Client: The target is the glutaredoxin-like protein NrdH from Bacilli: MVTVFSKNNCMQCNMVKKWLADKAVQFKEINIDDEPQYIEQIKAMGFMAAPIIVKDEVSFSGFRPAELAKLV

The starting minibinder is: DKLKEIFKKEQDATEKFFDVADEVIELTKDEELKRQVESFGKKYVYLSDIFGSDKYKKVDSRKLRRDLRKFIKEFKKLRRILRDIAKKLSQ

Modelled complex:
Amino acid sequence: MVTVFSKNNCMQCNMVKKWLADKAVQFKEINIDDEPQYIEQIKAMGFMAAPIIVKDEVSFSGFRPAELAKLV
Amino acid sequence: DKLKEIFKKEQDATEKFFDVADEVIELTKDEELKRQVESFGKKYVYLSDIFGSDKYKKVDSRKLRRDLRKFIKEFKKLRRILRDIAKKLSQ
Repeated sequence: MVTVFSKNNCMQCNMVKKWLADKAVQFKEINIDDEPQYIEQIKAMGFMAAPIIVKDEVSFSGFRPAELAKLV
Repeated sequence: DKLKEIFKKEQDATEKFFDVADEVIELTKDEELKRQVESFGKKYVYLSDIFGSDKYKKVDSRKLRRDLRKFIKEFKKLRRILRDIAKKLSQ
């Protein structure tokens, strides 16, 4: 299961979600503006800015099609 | 082959550009820049999909070369726009 941590008014978040939808990849979205309790978890993972994409042991931030392709 | 190599050279710079563009758009609230960058992103996804697989071997090479040239031209335009905005912000 792919998890996308997003925020409001986030250009790169929208690009990630569209990429996953176009490839028919199932994902869970957690909007950190709606659920700020996840912010500390994201920081502990070493990330500073949405979007943060997580699947199993793999994680990265930003719109990175090459990394996204590895999740399919 | 040669087109794929050209695209790979642009790929790293393009992904770093999205990070910078996201920051500039947030600071300026420039909706036109946001629309331009989003449109550019769609072109990048298209090319990334084609070059990230063997699909480029099946696509008309003239069309692919044209699409890649348009992508590079738009990327140069957007980098110039971003540089000009960053210069104004530093004044």

Consultant: Every structure and binding outcome here is a prediction, with no measurement behind it.

Client: With A21I and D22P, is binding tightened or loosened?

Consultant: Greatly loosened, by the look of the prediction. Binder Asp22 touches target Met11 and hydrogen-bonds to target Gln12, while binder Ala21 grazes Met11. The variant has no reliable pose, perhaps because proline disrupts helix 1.

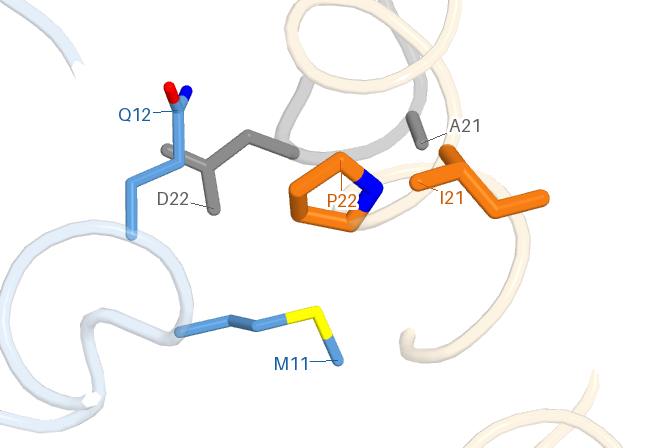
A21I and D22P near target Met11 and Gln12, with old side chains gray, new ones orange and target residues blue. These views use one predicted model apiece and draw its polar contacts as dashes; the text follows the consensus of the predictions, so the two can differ.

Client: Do F18L and D22Q compromise binding relative to the start?

Consultant: No, they're a predicted improvement, giving our new working design. Leu18 keeps only target Met15 among Phe18's partners. Gln22 hydrogen-bonds to the backbone of target Gln12 and Ala50, plausibly helped by its longer reach and donor amide.

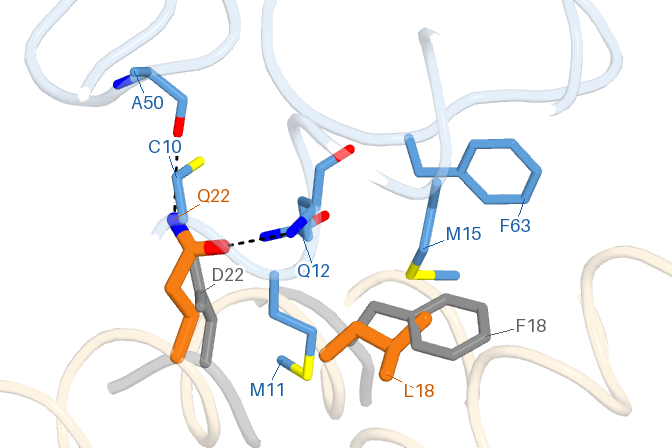
F18L and D22Q with target Gln12, Met15, Ala50 and Phe63.

Client: Would you expect E15D and L18V to destabilise the complex?

Consultant: Yes, likely severely. Binder Glu15 rests against target Arg64, and Leu18 against target Met15. No dependable pose emerges; the shorter replacements may fit poorly.

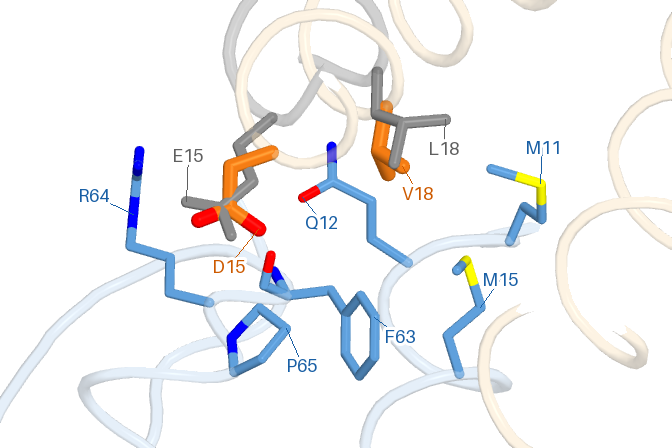
E15D and L18V near target Met15 and Arg64.

Client: Do D19S and E26D push affinity up or down?

Consultant: Down, as modelled. Ser19 still hydrogen-bonds to target Gln12, but helix 1 loses its salt bridges to target Arg64 and Lys7. Serine lacks the charge, and Asp26 probably the reach.

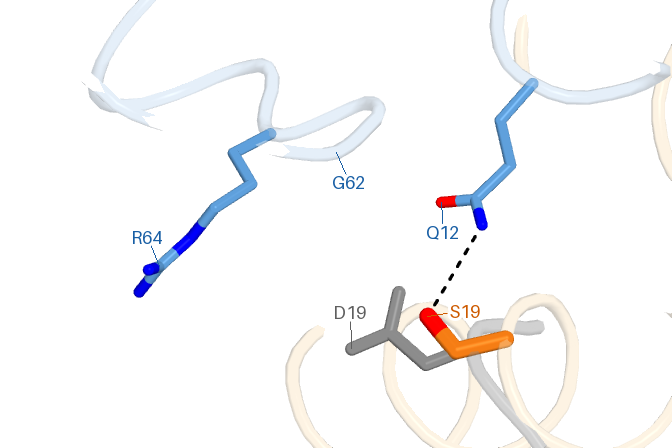
D19S with target Gln12 and Arg64.

Client: With E15V and Q22N, is binding tighter or looser?

Consultant: Looser, the prediction suggests. Val15 still touches target Arg64, but the shorter Asn22 switches to the backbone of target Asn9 and Met11. Binder Asp19 and Glu26 lose their salt bridges, which new contacts apparently don't offset.

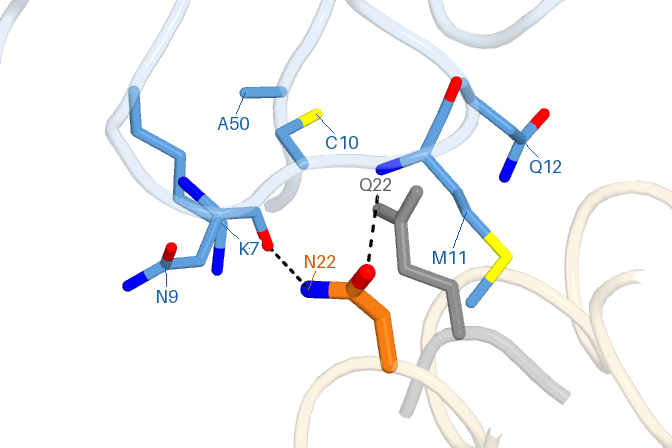
Q22N with target Asn9, Met11, Gln12 and Ala50.

Client: Do E15K and Y44D compromise binding?

Consultant: Yes, the predicted loss is large, with no trustworthy pose. Lys15 may repel target Arg64, and Asp44 removes the helix 2 ring that lies against target Phe63 and Pro65.

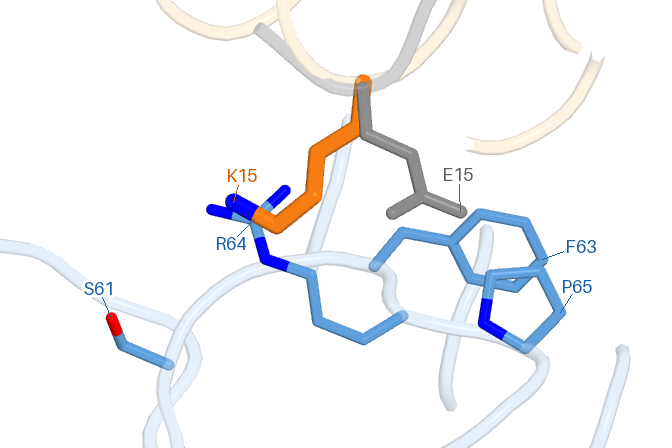
E15K overlaid on the earlier pose, near target Arg64.

Client: Would V45A and S48H destabilise the complex?

Consultant: No, it's likely stabilised, and both join the working design. On helix 2, Ala45 keeps target Phe63 but gives up Met15. His48 covers target Pro65 and Ala66, where serine reaches only Pro65, so the extra coverage may help.

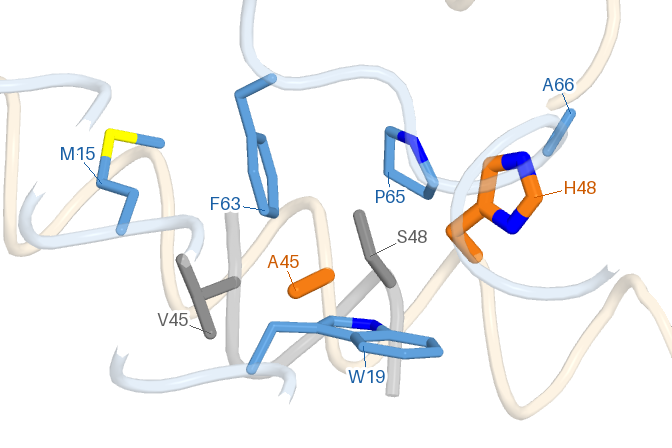
V45A and S48H with target Met15, Phe63, Pro65 and Ala66.

Client: Which way do Q22A and E38D push affinity?

Consultant: Far down, as computed. Ala22 cannot make glutamine's hydrogen bonds to the target backbone, and Asp38 nearly loses target Met11. The binder shifts, and its Leu18 leaves target Met15.

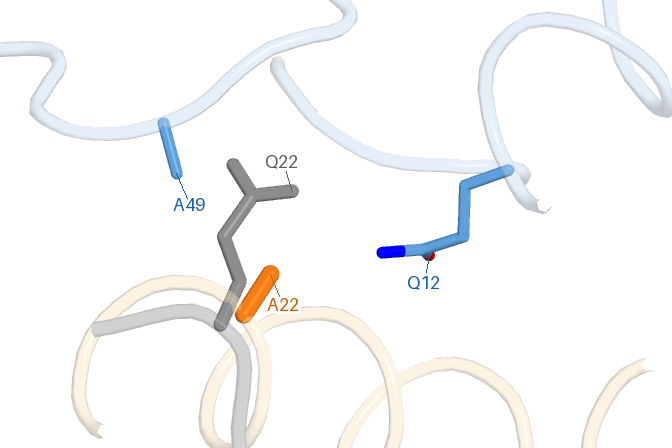
Q22A near target Gln12 and Ala49, with the old binder overlaid on the new pose.

Client: Do A21E and K42E tighten or loosen binding?

Consultant: They're predicted to loosen it greatly, leaving no credible pose. Binder Ala21 and Lys42 only brush target Met11 and Lys18 respectively, so lost contacts hardly explain it.

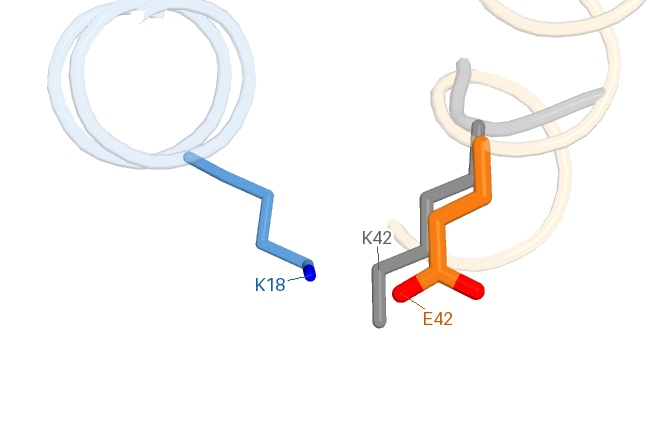
K42E overlaid on the earlier pose, near target Lys18.

Client: Do A21L and Q22P compromise binding?

Consultant: Yes, severely in the prediction, and the pose is uncertain. Proline removes Gln22's bonds to the target backbone and probably distorts helix 1, though the bulkier Leu21 could contribute.

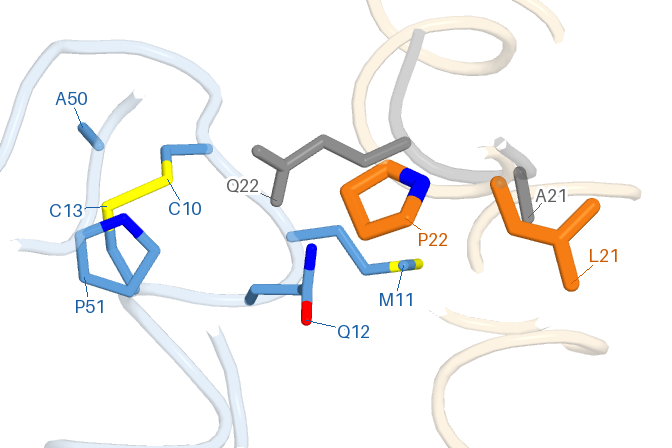
A21L and Q22P overlaid on the earlier pose, near target Met11, Gln12 and Ala50.

Client: Would you expect Q22A and E26A to destabilise the complex?

Consultant: Yes, likely by a lot. Ala22 still touches target Gln12, but the backbone hydrogen bonds vanish, as does Glu26's salt bridge to target Lys7. Touch alone seems a poor substitute for these polar links.

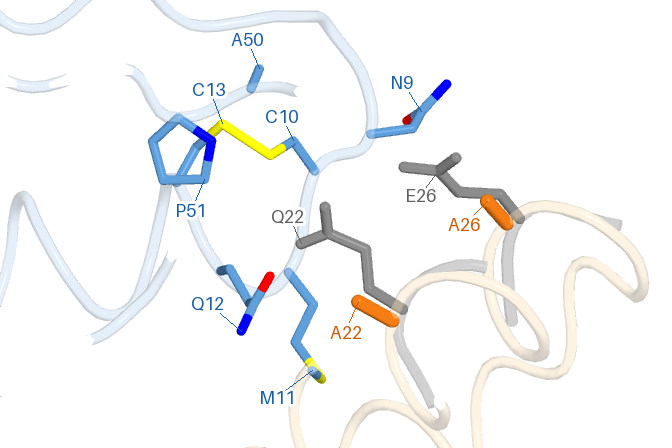
Q22A and E26A with target Asn9, Gln12 and Ala50.

Client: Do A21M and E38M move affinity up or down?

Consultant: Neither, it seems from the prediction, so the working design stands. Met21 only grazes target Met11, as alanine does. Met38 extends from Met11 to target Asn14 and Met15, while binder Tyr44 loses target Phe63, possibly cancelling a gain.

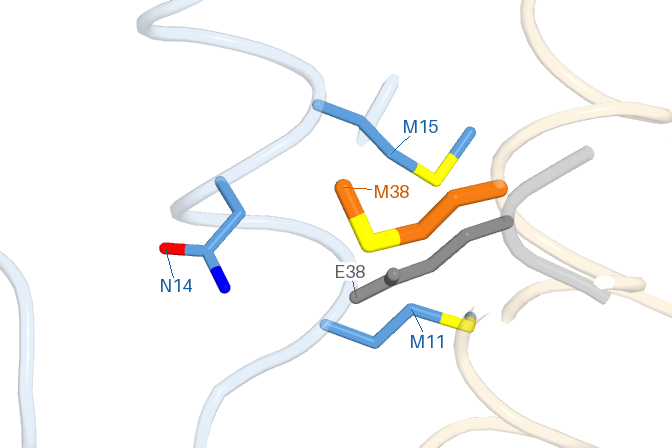
E38M with target Met11, Asn14 and Met15.

Client: With E15D and V37I, is binding tightened or loosened?

Consultant: Sharply loosened, as modelled. Yet Asp15 still meets target Arg64, adding a backbone hydrogen bond, and Ile37 still meets target Met11. The contacts don't explain this drop.

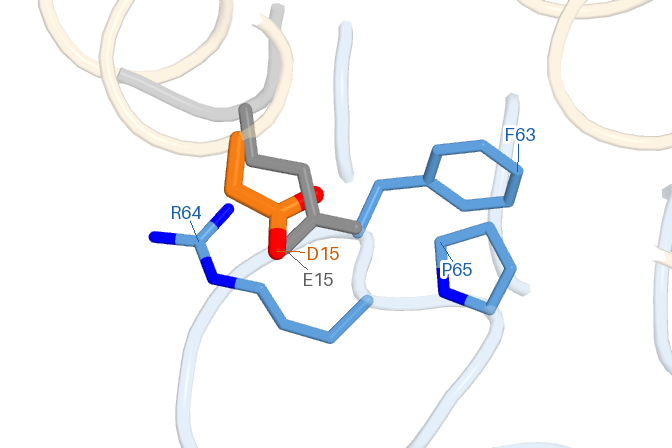
E15D with target Phe63, Arg64 and Pro65.

Client: Do L18I and H48N compromise binding?

Consultant: Yes, a heavy loss is predicted, without a convincing pose. Isoleucine branches nearer the backbone and may fit target Met15 less well, while polar Asn48 may suit target Pro65 and Ala66 poorly.

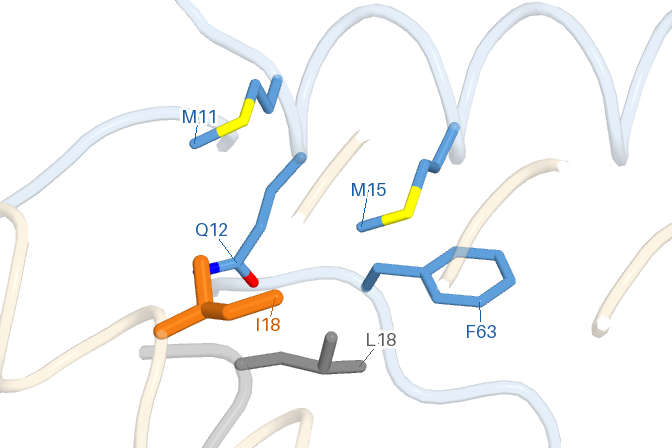
L18I near target Met15 and Phe63.

Client: Would E38F and K55R destabilise the complex?

Consultant: Yes, likely greatly. Phe38 retains target Met11, and Arg55 on helix 3 no longer sits near the like-charged target Lys23. Binder Tyr44 loses target Phe63, but that also happens in the A21M and E38M design, so the cause is unclear.

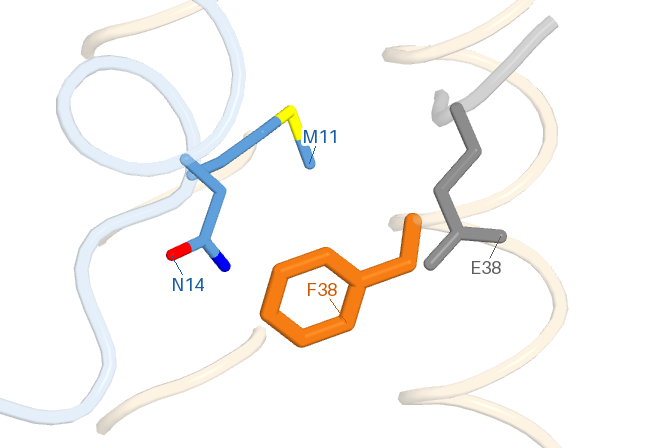
E38F near target Met11 and Asn14, with the old binder overlaid on the new pose.

Client: In your opinion, do E38M and H48V push affinity up or down?

Consultant: Up, by prediction, and both enter the working design. Met38 spans target Met11 and Met15, and Val48 keeps target Pro65 and Ala66, plausibly matching these nonpolar surfaces better. Binder Glu15 also gains a salt bridge to target Arg64. Neither edit can take sole credit.

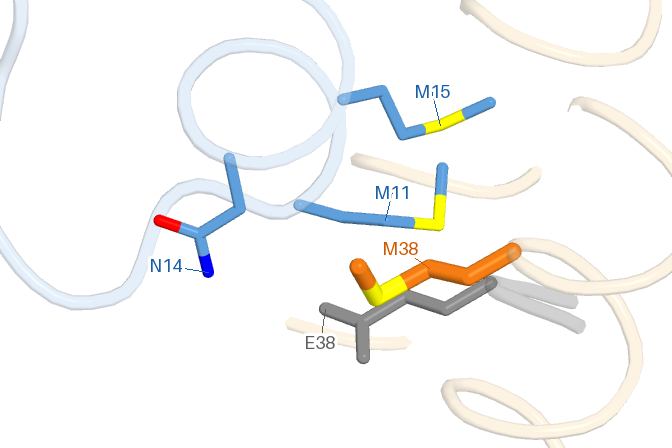
E38M with target Met11, Asn14 and Met15.

Client: Do D49E and F71V tighten or loosen binding?

Consultant: Predicted binding is far looser. The longer Glu49 forms a salt bridge to target Lys23, but binder Leu18 loses target Met15. Position 71 on helix 4 makes no lasting target contact either way, so shrinking it may disturb the binder's fold.

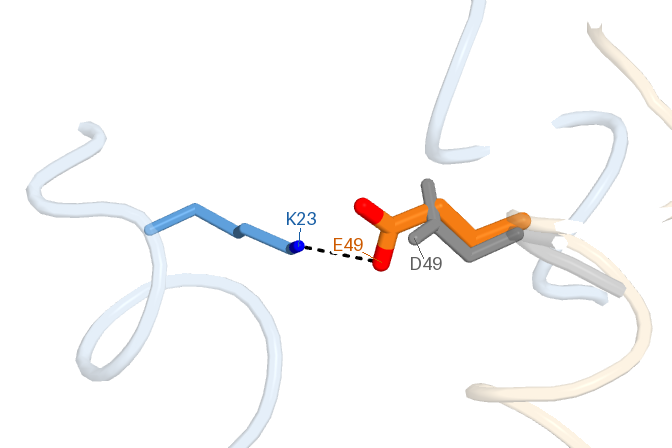
D49E with target Lys23.

Client: Do K34E and D49E compromise binding relative to the working design?

Consultant: No, they're predicted to match it, and aren't kept. Glu34 touches target Met11 as lysine does, and Glu49 again pairs with target Lys23. That points to F71V for the previous loss, unless K34E compensates here.

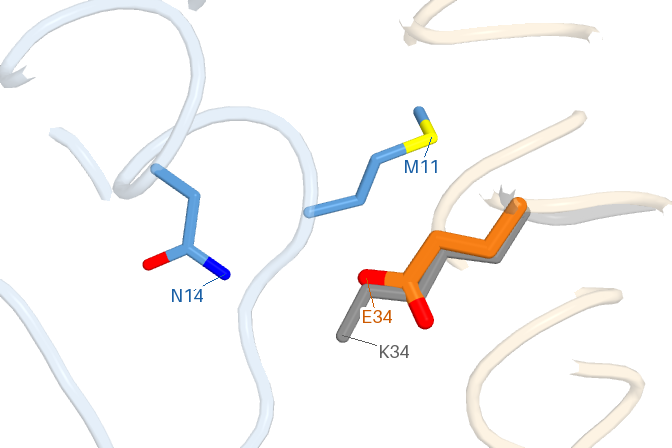
K34E with target Met11 and Asn14.

Client: Which design is best overall?

Consultant: The one carrying F18L, D22Q, E38M, V45A and S48V, predicted to bind far better than the start: DKLKEIFKKEQDATEKFLDVAQEVIELTKDEELKRQVMSFGKKYAYLVDIFGSDKYKKVDSRKLRRDLRKFIKEFKKLRRILRDIAKKLSQ

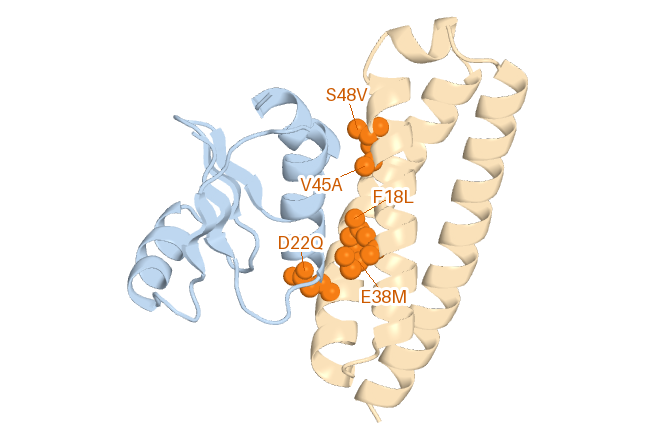
The final complex, with the target pale blue, the binder pale orange and side chains changed from the start as orange spheres.

Client: What does this target want from a binder?

Consultant: The predictions favor polar anchors on binder helix 1: Glu15 and Asp19 for target Arg64, Glu26 for target Lys7, and Gln22's long amide for the backbone of target Gln12 and Ala50.

They also favor nonpolar cover. Binder Leu18, Ile25, Val37 and Met38 gather around target Met11 and Met15, while binder Tyr44, small Ala45 and Val48 cover the target's Phe63, Pro65 and Ala66 patch. A salt bridge to target Lys23 brings no evident gain.

Paired edits leave individual blame uncertain, but the predictions argue against proline in helix 1, shortening the polar anchors, valine or isoleucine at 18, lysine at 15, aspartate at 44, and shrinking binder Phe71.